Engineer: The target is a capsid cement protein from Desulfovibrionaceae: MPYYESSRVTLIAAETIARASFVKLEADGLKVCGAADTPIGFTELGAQDAGEHVCVRLINSQGTFEARSTGSIATGSLVMLAEGGAVAPHSDGALAVGIALSPADNGDFLQIVPIFDRSAAAGA

The starting antibody Fv, numbered sequentially along its heavy (H:) and light (L:) chains, is: VH: EVQLVQSGAEVKKPGASVKVSCKASGYTFTSYGMHWVRQAPGQGLEWIGGILTEYGVGFYRRKFQGRVTMTADTSTSTVYMELSSLRSEDTAVYYCARGLGEVSMAFDYWGQGTLVTVSS VL: DVQVTQSPSSLSASVGDRVTITCRSSQSYLNMEGIYEFSWYLHKPGKAPQLLIYEVSNRLSGVPDRFSGSGSGTDFTLTISSLQPEDFATYYCQQAINLQATFGQGTKVEIK

Predicted complex (target, then binder):
């Protein structure tokens, strides 16, 4: 079963993408996620221009992501998507994208663990 | 061969704390989250919280936030749950349970249970 | 908070009977992968709980195929197609939402 810990792909940016951003893929290429989007993954380095090749860590990859915070986040708390590919403190009713490994204030970077099903038993 | 072996029964007075251990064997400890679930006499199962064993980060059911702490020692493959400010309604059997993965909330292997009795 | 209501609370059945247990959640939740994180457990007194079904309908390896799960939205069902002597136990459903798990109150399946 092809469940694997380091799922990375190279995709073409359709726009400028800030570093440490959640991203989505559309017909014309990779774009930054807004708060209501469903990400395909995450980019650590982003893209300065459309047409750039971007290394994307898919949402089911193992490990942590460095994210940008738009609010006050405590270790062990949930985060949700914010505009610009960033994350916000989770509010009830929203889909959580991860759990924080460190505290952060607005504008800080933090490490998060994505909360998608990465079952090792199911991946066997 | 996956085994979760918990520490023995505890008797505590109200207001005290209890720390229950869960030693894991037979698998890669840091690949799977560990959770604690309790059952009070005559009641159903109640999830208390879990810990991302690779990172040592606990996350808890809201009603336990502030009273429970979960920690992991990767060198001994052991998870601890400490519950403070005990009340009589905390009397229950406490189980540790392994998630199907680091963030999975389905629990495939369980410890034998630890009875914690809170009485004056 | 999320409430998960299980029915019936108990039932009596004979070996060979078809048994259906239902759970209703106060909140429908699909995770980022479009999957309901909904599981079923078997629990016998003096023993640890045992996972049967995860993600609505996936049987854990080693679980007999007489156990099946189904459902969507807020309504989920465990079916035992032909009850065996070892199946007399209490069954719990469990929903997970954003790393928070909630168990139903349980259904005791007793021998008639």
């Amino acid at each position: 079963m092809p469940y694997y810990e380091s799922s990375r792909v190279t995709l073409i940016a359709a726009e400028t993408i800030a570093r440490a951003s959640f991203v989505k893929l559309e017909a014309d290429g990779l774009k930054v996620c807004g708060a209501a989007d469903t990400p395909i993954g995450f980019t650590e380095l982003g893209a300065q221009d459309a047409g750039e090749h971007v290394c994307v860590r898919l949402i089911n990859s193992q490990g942590t992501f460095e994210a940008r915070s738009t609010g006050s986040i405590a270790t062990g708390s949930l985060v949700m998507l914010a505009e610009g590919g960033a994350v916000a403190p989770h509010s009830d009713g929203a889909l959580a994208v991860g759990i924080a490994l460190s505290p952060a204030d607005n504008g800080d970077f933090l490490q998060i663990v994505p909360i998608f099903d990465r079952s090792a038993a199911a991946g066997a | 061969e996956v085994q979760l072996v918990q520490s023995g029964a505890e008797v505590k007075k109200p207001g005290a704390s209890v720390k229950v251990s869960c030693k894991a064997s037979g698998y890669t400890f840091t690949s799977y989250g560990m959770h604690w679930v309790r059952q009070a006499p005559g009641q159903g199962l109640e999830w208390i919280g879990g810990i991302l064993t690779e990172y040592g980060v606990g996350f808890y059911r809201r009603k336990f936030q502030g009273r429970v702490t979960m920690t992991a020692d990767t060198s001994t493959s052991t998870v601890y749950m400490e519950l403070s400010s005990l009340r009589s309604e905390d009397t229950a059997v406490y189980y540790c349970a392994r998630g199907l993965g680091e963030v999975s909330m389905a629990f495939d292997y369980w410890g034998q249970g630890t009875l914690v009795t809170v009485s004056s | 908070d999320v409430q998960v209501t299980q029915s019936p609370s108990s039932l009596s059945a004979s070996v060979g009977d078809r048994v259906t247990i239902t759970c209703r959640s106060s909140q429908s939740y699909l995770n980022m992968e479009g999957i309901y994180e909904f599981s079923w457990y078997l629990h016998k007194p003096g023993k640890a709980p045992q996972l049967l079904i995860y993600e609505v309908s996936n049987r854990l390896s080693g679980v007999p195929d007489r156990f099946s799960g189904s459902g969507s939205g807020t309504d989920f069902t465990l079916t035992i197609s032909s009850l065996q002597p070892e199946d007399f136990a209490t069954y719990y459903c469990q929903q997970a939402i954003n790393l928070q798990a909630t168990f139903g109150q349980g259904t005791k399946v007793e021998i008639k």

Analyst: All structures and binding outcomes here are computed estimates, and none has been measured.

Engineer: The first design combines L:E33->F and L:N98->G. L:E33 rests on target F116 near the like-charged D117, while L:N98 hydrogen-bonds to target H90 and the backbone of A94 and A96. Is it worth synthesizing for tighter binding?

Analyst: No, it is predicted to bind worse, so the start remains the working design. No reliable pose emerges. Glycine cannot make the asparagine's side-chain hydrogen bonds, a plausible cost, but either replacement could be responsible.

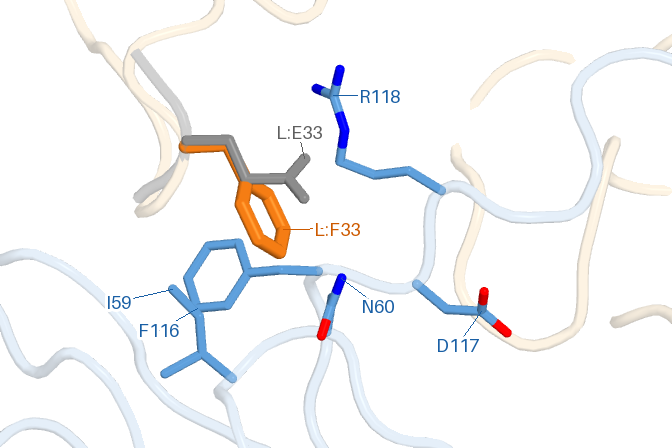
L:E33->F, with the old side chain gray, the new one orange, and target residues including F116 and D117 blue. These views use one predicted model apiece and draw its polar contacts as dashes; the text goes by what most predictions agree on, which may be fewer bonds.

Engineer: In heavy CDR3, H:G101 grazes target R118 and A120, and H:V103 sits against target I115. What affinity change is expected from H:G101->N with H:V103->Y?

Analyst: A predicted decrease. The antibody cannot be placed with confidence, so crowding by the larger side chains is only a guess.

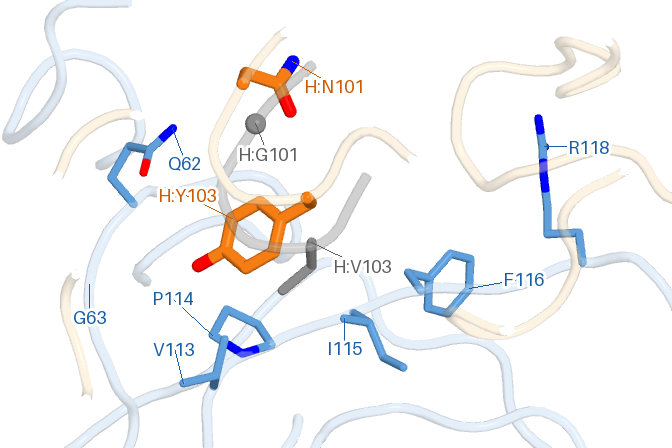
H:G101->N and H:V103->Y, with target V113 through F116 and R118.

Engineer: L:E55, in light CDR2, lies near another negative charge, target D117. Is L:E55->R bad news for binding?

Analyst: No, the prediction is good news, and this becomes the working design. The arginine lies against target R118, and L:I97 gains contact with target L95. Relief of repulsion from D117 may help in this pose, though that need not hold if the neighbors change.

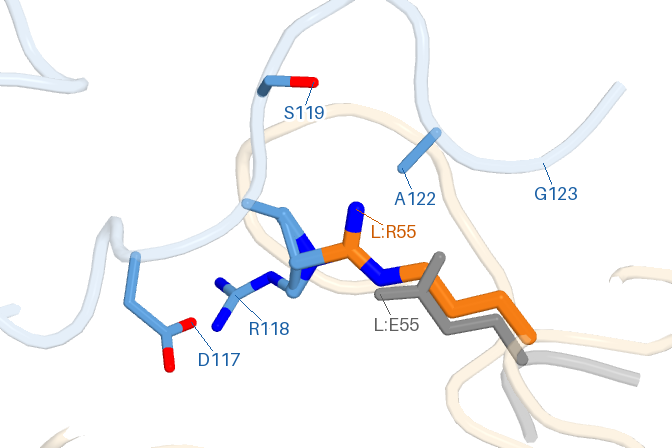
L:E55->R, with target D117, R118 and S119.

Engineer: H:V103 now only brushes target V113, P114 and D117, while L:E33 forms a salt bridge with target R118. Is H:V103->T with L:E33->L worth making?

Analyst: Yes, likely so: predicted binding improves, and both are carried forward. The pose shifts, L:L33 settles on target F116, and H:L100 gains a backbone hydrogen bond with target A120. H:T103 touches the target only lightly. Leucine plausibly suits the aromatic F116, but the credit cannot be divided.

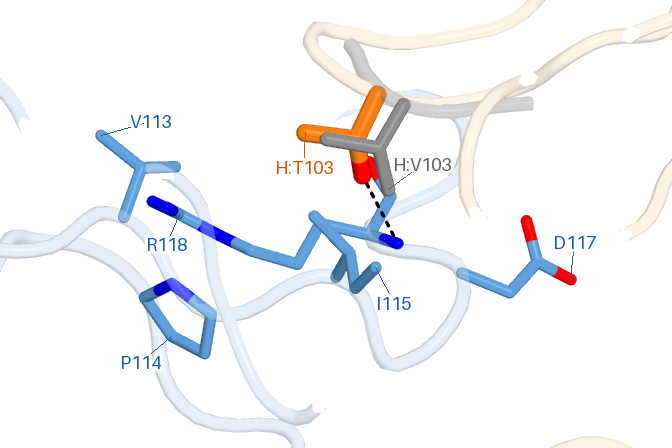
H:V103->T, with target V113, P114, I115, D117 and R118.

Engineer: H:G58, in heavy CDR2, scarcely reaches target G76. What should H:G58->Y do to affinity?

Analyst: It is expected to lower it. Tyrosine makes no better contact with G76, and the backbone bond between H:L100 and target A120 disappears. The local contacts do not explain that loss.

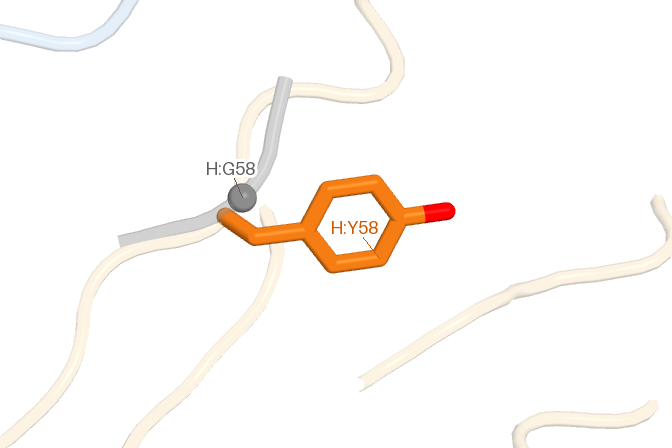
H:G58->Y, with no target residue near enough to draw.

Engineer: L:M32, in light CDR1, lies on target P39, L95, V97 and F116. L:R55 now has a salt bridge with target D117 and a hydrogen bond to its backbone. Is L:M32->Y with the reversal L:R55->E bad news?

Analyst: No, predicted binding is far better, and both enter the working design. L:Y32 keeps the methionine's partners and adds target T38, while L:E55 forms a salt bridge with target R118. L:N31 gains contact with target F116, and the H:E102 backbone hydrogen-bonds to target D117, despite their like charges. The broad ring probably covers the hydrophobic patch better, and the glutamate now has a favorable partner, so either may contribute.

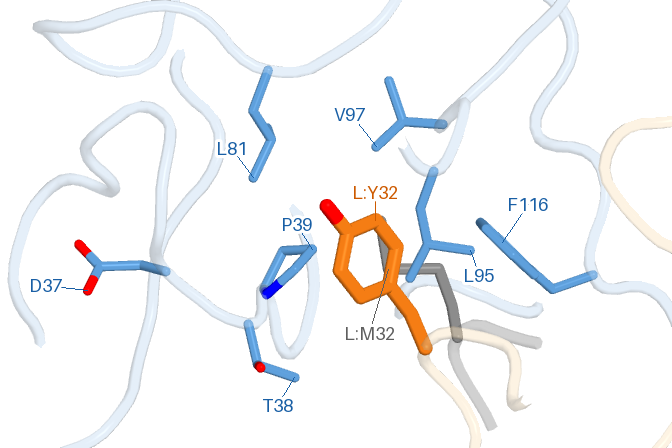
L:M32->Y, with target T38, P39, L95, V97 and F116.

Engineer: H:T103 now rests on target I115 and hydrogen-bonds to D117. L:N98 retains its bonds to target H90, A94 and A96. Does H:T103->Y with L:N98->I merit synthesis?

Analyst: No, it is predicted to bind far worse, and there is no trustworthy pose. Isoleucine lacks the amide's hydrogen-bonding groups, and tyrosine may be too bulky for the threonine's place. Both ideas fit the earlier losses at these positions, but neither is tested alone.

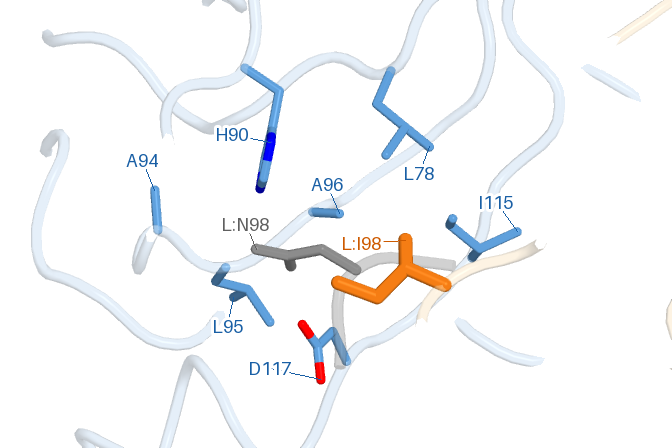
L:N98->I, with target H90, A94, L95 and A96.

Engineer: L:Y32 covers the target patch from T38 and P39 across to F116, and L:I35 leans on target R118. What change is expected from L:Y32->L with L:I35->Q?

Analyst: A large decrease in predicted affinity. Leucine keeps target L95, V97 and F116 but misses T38 and P39, and glutamine finds no lasting partner. H:L100 also loses its hold on target S119 and A120. Reduced packing at both replaced positions is a likely cause.

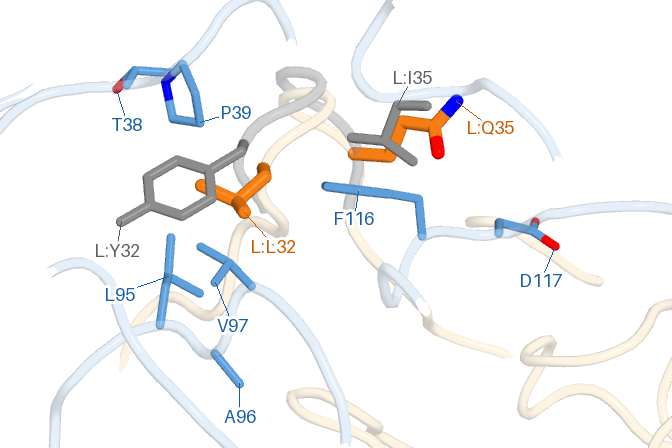
L:Y32->L and L:I35->Q, with target T38, P39, L95, V97 and F116.

Engineer: H:L100 touches target S119 and bonds backbone to backbone with A120. Is H:L100->T bad news?

Analyst: No, neither good nor bad: computed binding is about the same, and leucine stays. Threonine keeps the S119 contact without the backbone bond, while H:E102 no longer sits close to the charge of target D117. Those effects may offset each other, or both may be small.

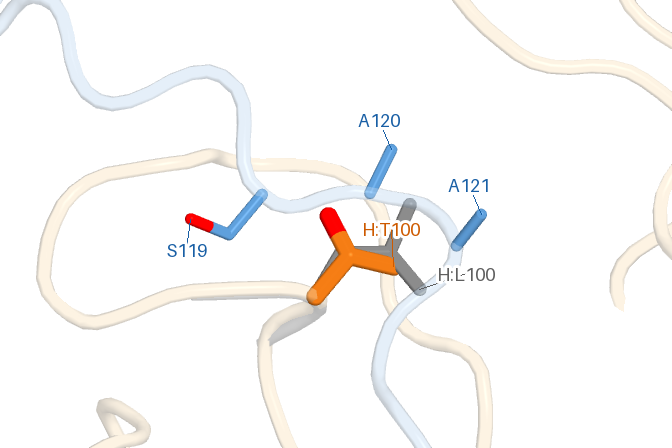
H:L100->T, with target S119, A120 and A121.

Engineer: With H:L100 against target S119 and L:Y32 on its hydrophobic patch, is H:L100->Y plus L:Y32->P worth synthesizing?

Analyst: No, modelled binding is worse. H:Y100 has no stable contact, and proline keeps target T38, L95 and F116 but loses P39 and V97. Target L95 trades L:I97 and L:N98 for L:Y29, and H:T103 gains a hydrogen bond to the backbone of target I115. The gains apparently fail to make up for the lost packing.

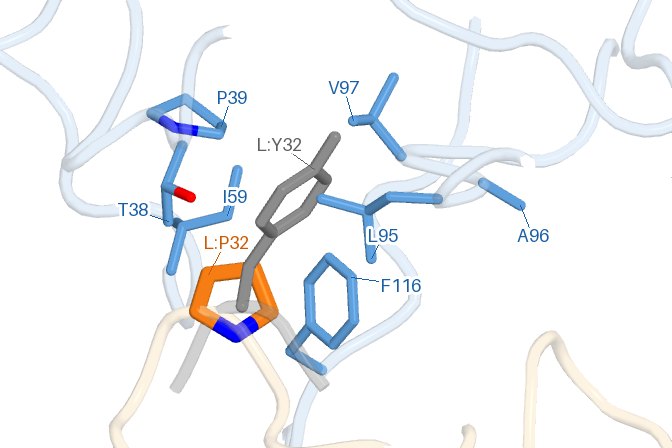
L:Y32->P, with target T38, P39, L95, V97 and F116.

Engineer: H:E102 bonds to target D117 through its backbone, which puts two acids close together. What is the expected affinity change for H:E102->Y?

Analyst: None to speak of is predicted, so glutamate stays. Tyrosine keeps the backbone bond, removes the charge and reaches target V113. This suggests that the repulsion costs little here.

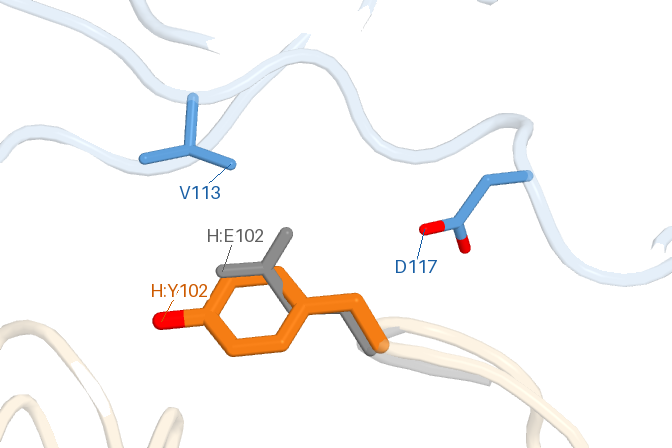
H:E102->Y, with target V113 and D117.

Engineer: H:V57 nestles against target I99 and L101, and L:Y32 spans target T38, P39, L95, V97 and F116. Is H:V57->F with L:Y32->F bad news?

Analyst: Yes, predicted binding is far worse. L:F32 keeps the same partners, but H:F57 leaves target I99 and meets T75, G76 and L101. H:L52 loses target V113, H:F59 loses target I99, and L:N98 loses its bond to target H90. Extra bulk may dislodge heavy CDR2, though the missing tyrosine hydroxyl could also matter.

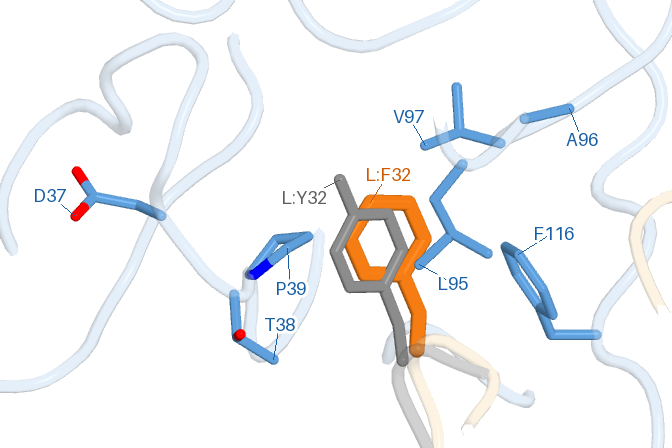
L:Y32->F, with target D37, T38, P39, L95 and F116.

Engineer: H:G58 skims target G76, and H:E102 has its backbone bond to target D117. Is H:G58->A with H:E102->Y worth making?

Analyst: Probably not; predicted binding looks unchanged, and neither is kept. Alanine still only skims G76, and tyrosine meets target V113 without the D117 bond. H:L100 loses its bond to target A120, and L:L99 loses target L78. The contacts do not explain why these losses are tolerated.

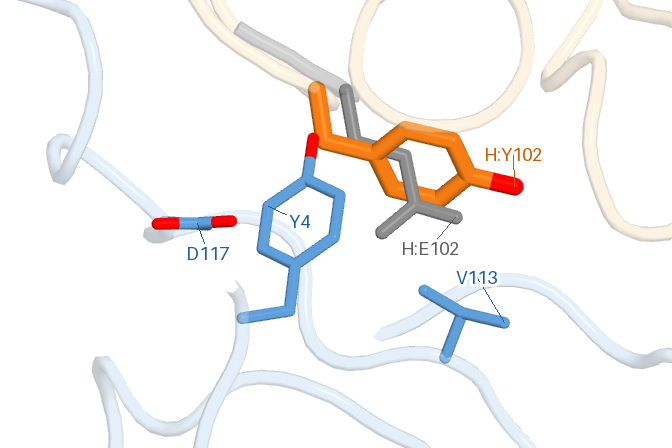
H:E102->Y, with target Y4, V113 and D117.

Engineer: L:L33 now sits against target I59, N60 and F116. How is affinity expected to respond to L:L33->W?

Analyst: It is predicted to fall. Tryptophan keeps those partners, adds target R118 and hydrogen-bonds to the F116 backbone. However, L:N31 loses target F116, L:L99 loses target L78, and H:L100 loses its bond to target A120. The large ring seems to gain its contacts at the expense of the wider fit.

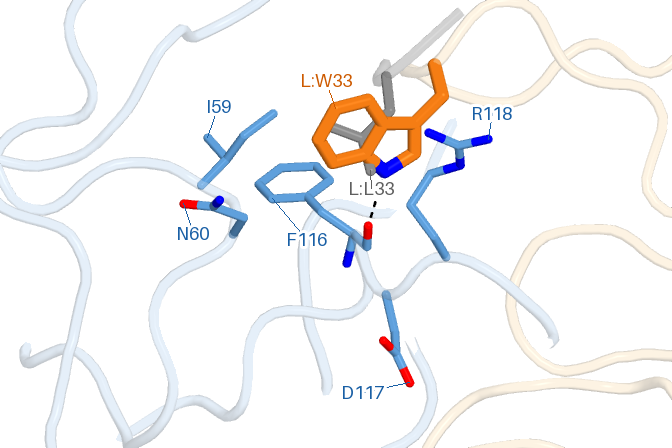
L:L33->W, with target I59, N60, F116 and R118.

Engineer: H:T103 touches target I115 and bonds to D117 through both backbone and side chain, while L:Y32 reaches across its patch to target T38. Is H:T103->V with L:Y32->L bad news?

Analyst: Yes, computed binding is worse. Valine lies against target I115, F116 and D117 and keeps the backbone bond, but has no hydroxyl to offer D117. Leucine falls short of target T38. H:L100 also loses target S119 and A120, and L:L99 loses target L78. Either the lost hydrogen bond or the shorter reach could be responsible.

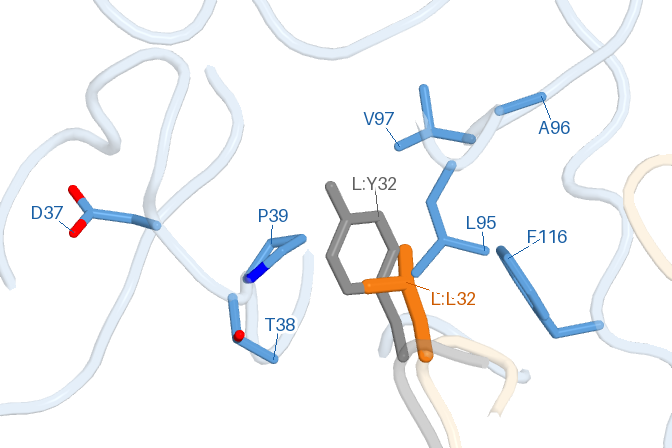
L:Y32->L, with target T38, P39, L95, V97 and F116.

Engineer: Which design is best overall?

Analyst: The working design with H:V103->T, L:M32->Y and L:E33->L, and with L:E55 restored, is predicted to bind far better than the start and has a confidently modelled interface. Its sequence is: VH: EVQLVQSGAEVKKPGASVKVSCKASGYTFTSYGMHWVRQAPGQGLEWIGGILTEYGVGFYRRKFQGRVTMTADTSTSTVYMELSSLRSEDTAVYYCARGLGETSMAFDYWGQGTLVTVSS VL: DVQVTQSPSSLSASVGDRVTITCRSSQSYLNYLGIYEFSWYLHKPGKAPQLLIYEVSNRLSGVPDRFSGSGSGTDFTLTISSLQPEDFATYYCQQAINLQATFGQGTKVEIK

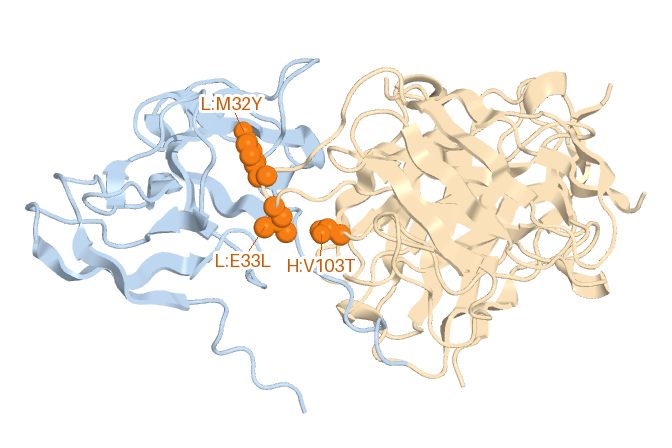
The final complex, with the target pale blue, the binder pale orange and the side chains that differ from the start as orange spheres.

Engineer: What does this target want from a binder?

Analyst: The predictions favor tyrosine at L:32 across target T38, P39, L95, V97 and F116, with a moderately sized hydrophobic residue at L:33. They also favor specific polar partners: L:N98 for target H90 and the nearby backbone, a small hydroxyl-bearing H:T103 for target D117, and, in the final pose, L:E55 for target R118, which L:I35 also touches. In heavy CDR2, H:L52, H:Y55, H:V57 and H:F59 supply hydrophobic cover for target I99, L101 and V113. Many of these preferences rest on paired replacements, so individual contributions remain uncertain.

H:100 tolerates threonine and H:102 tolerates tyrosine, without predicted gain. The predictions argue against tyrosine at H:58 and tryptophan at L:33 and, less directly, against aromatic bulk at H:57 or H:103 and against giving up L:Y32 or L:N98.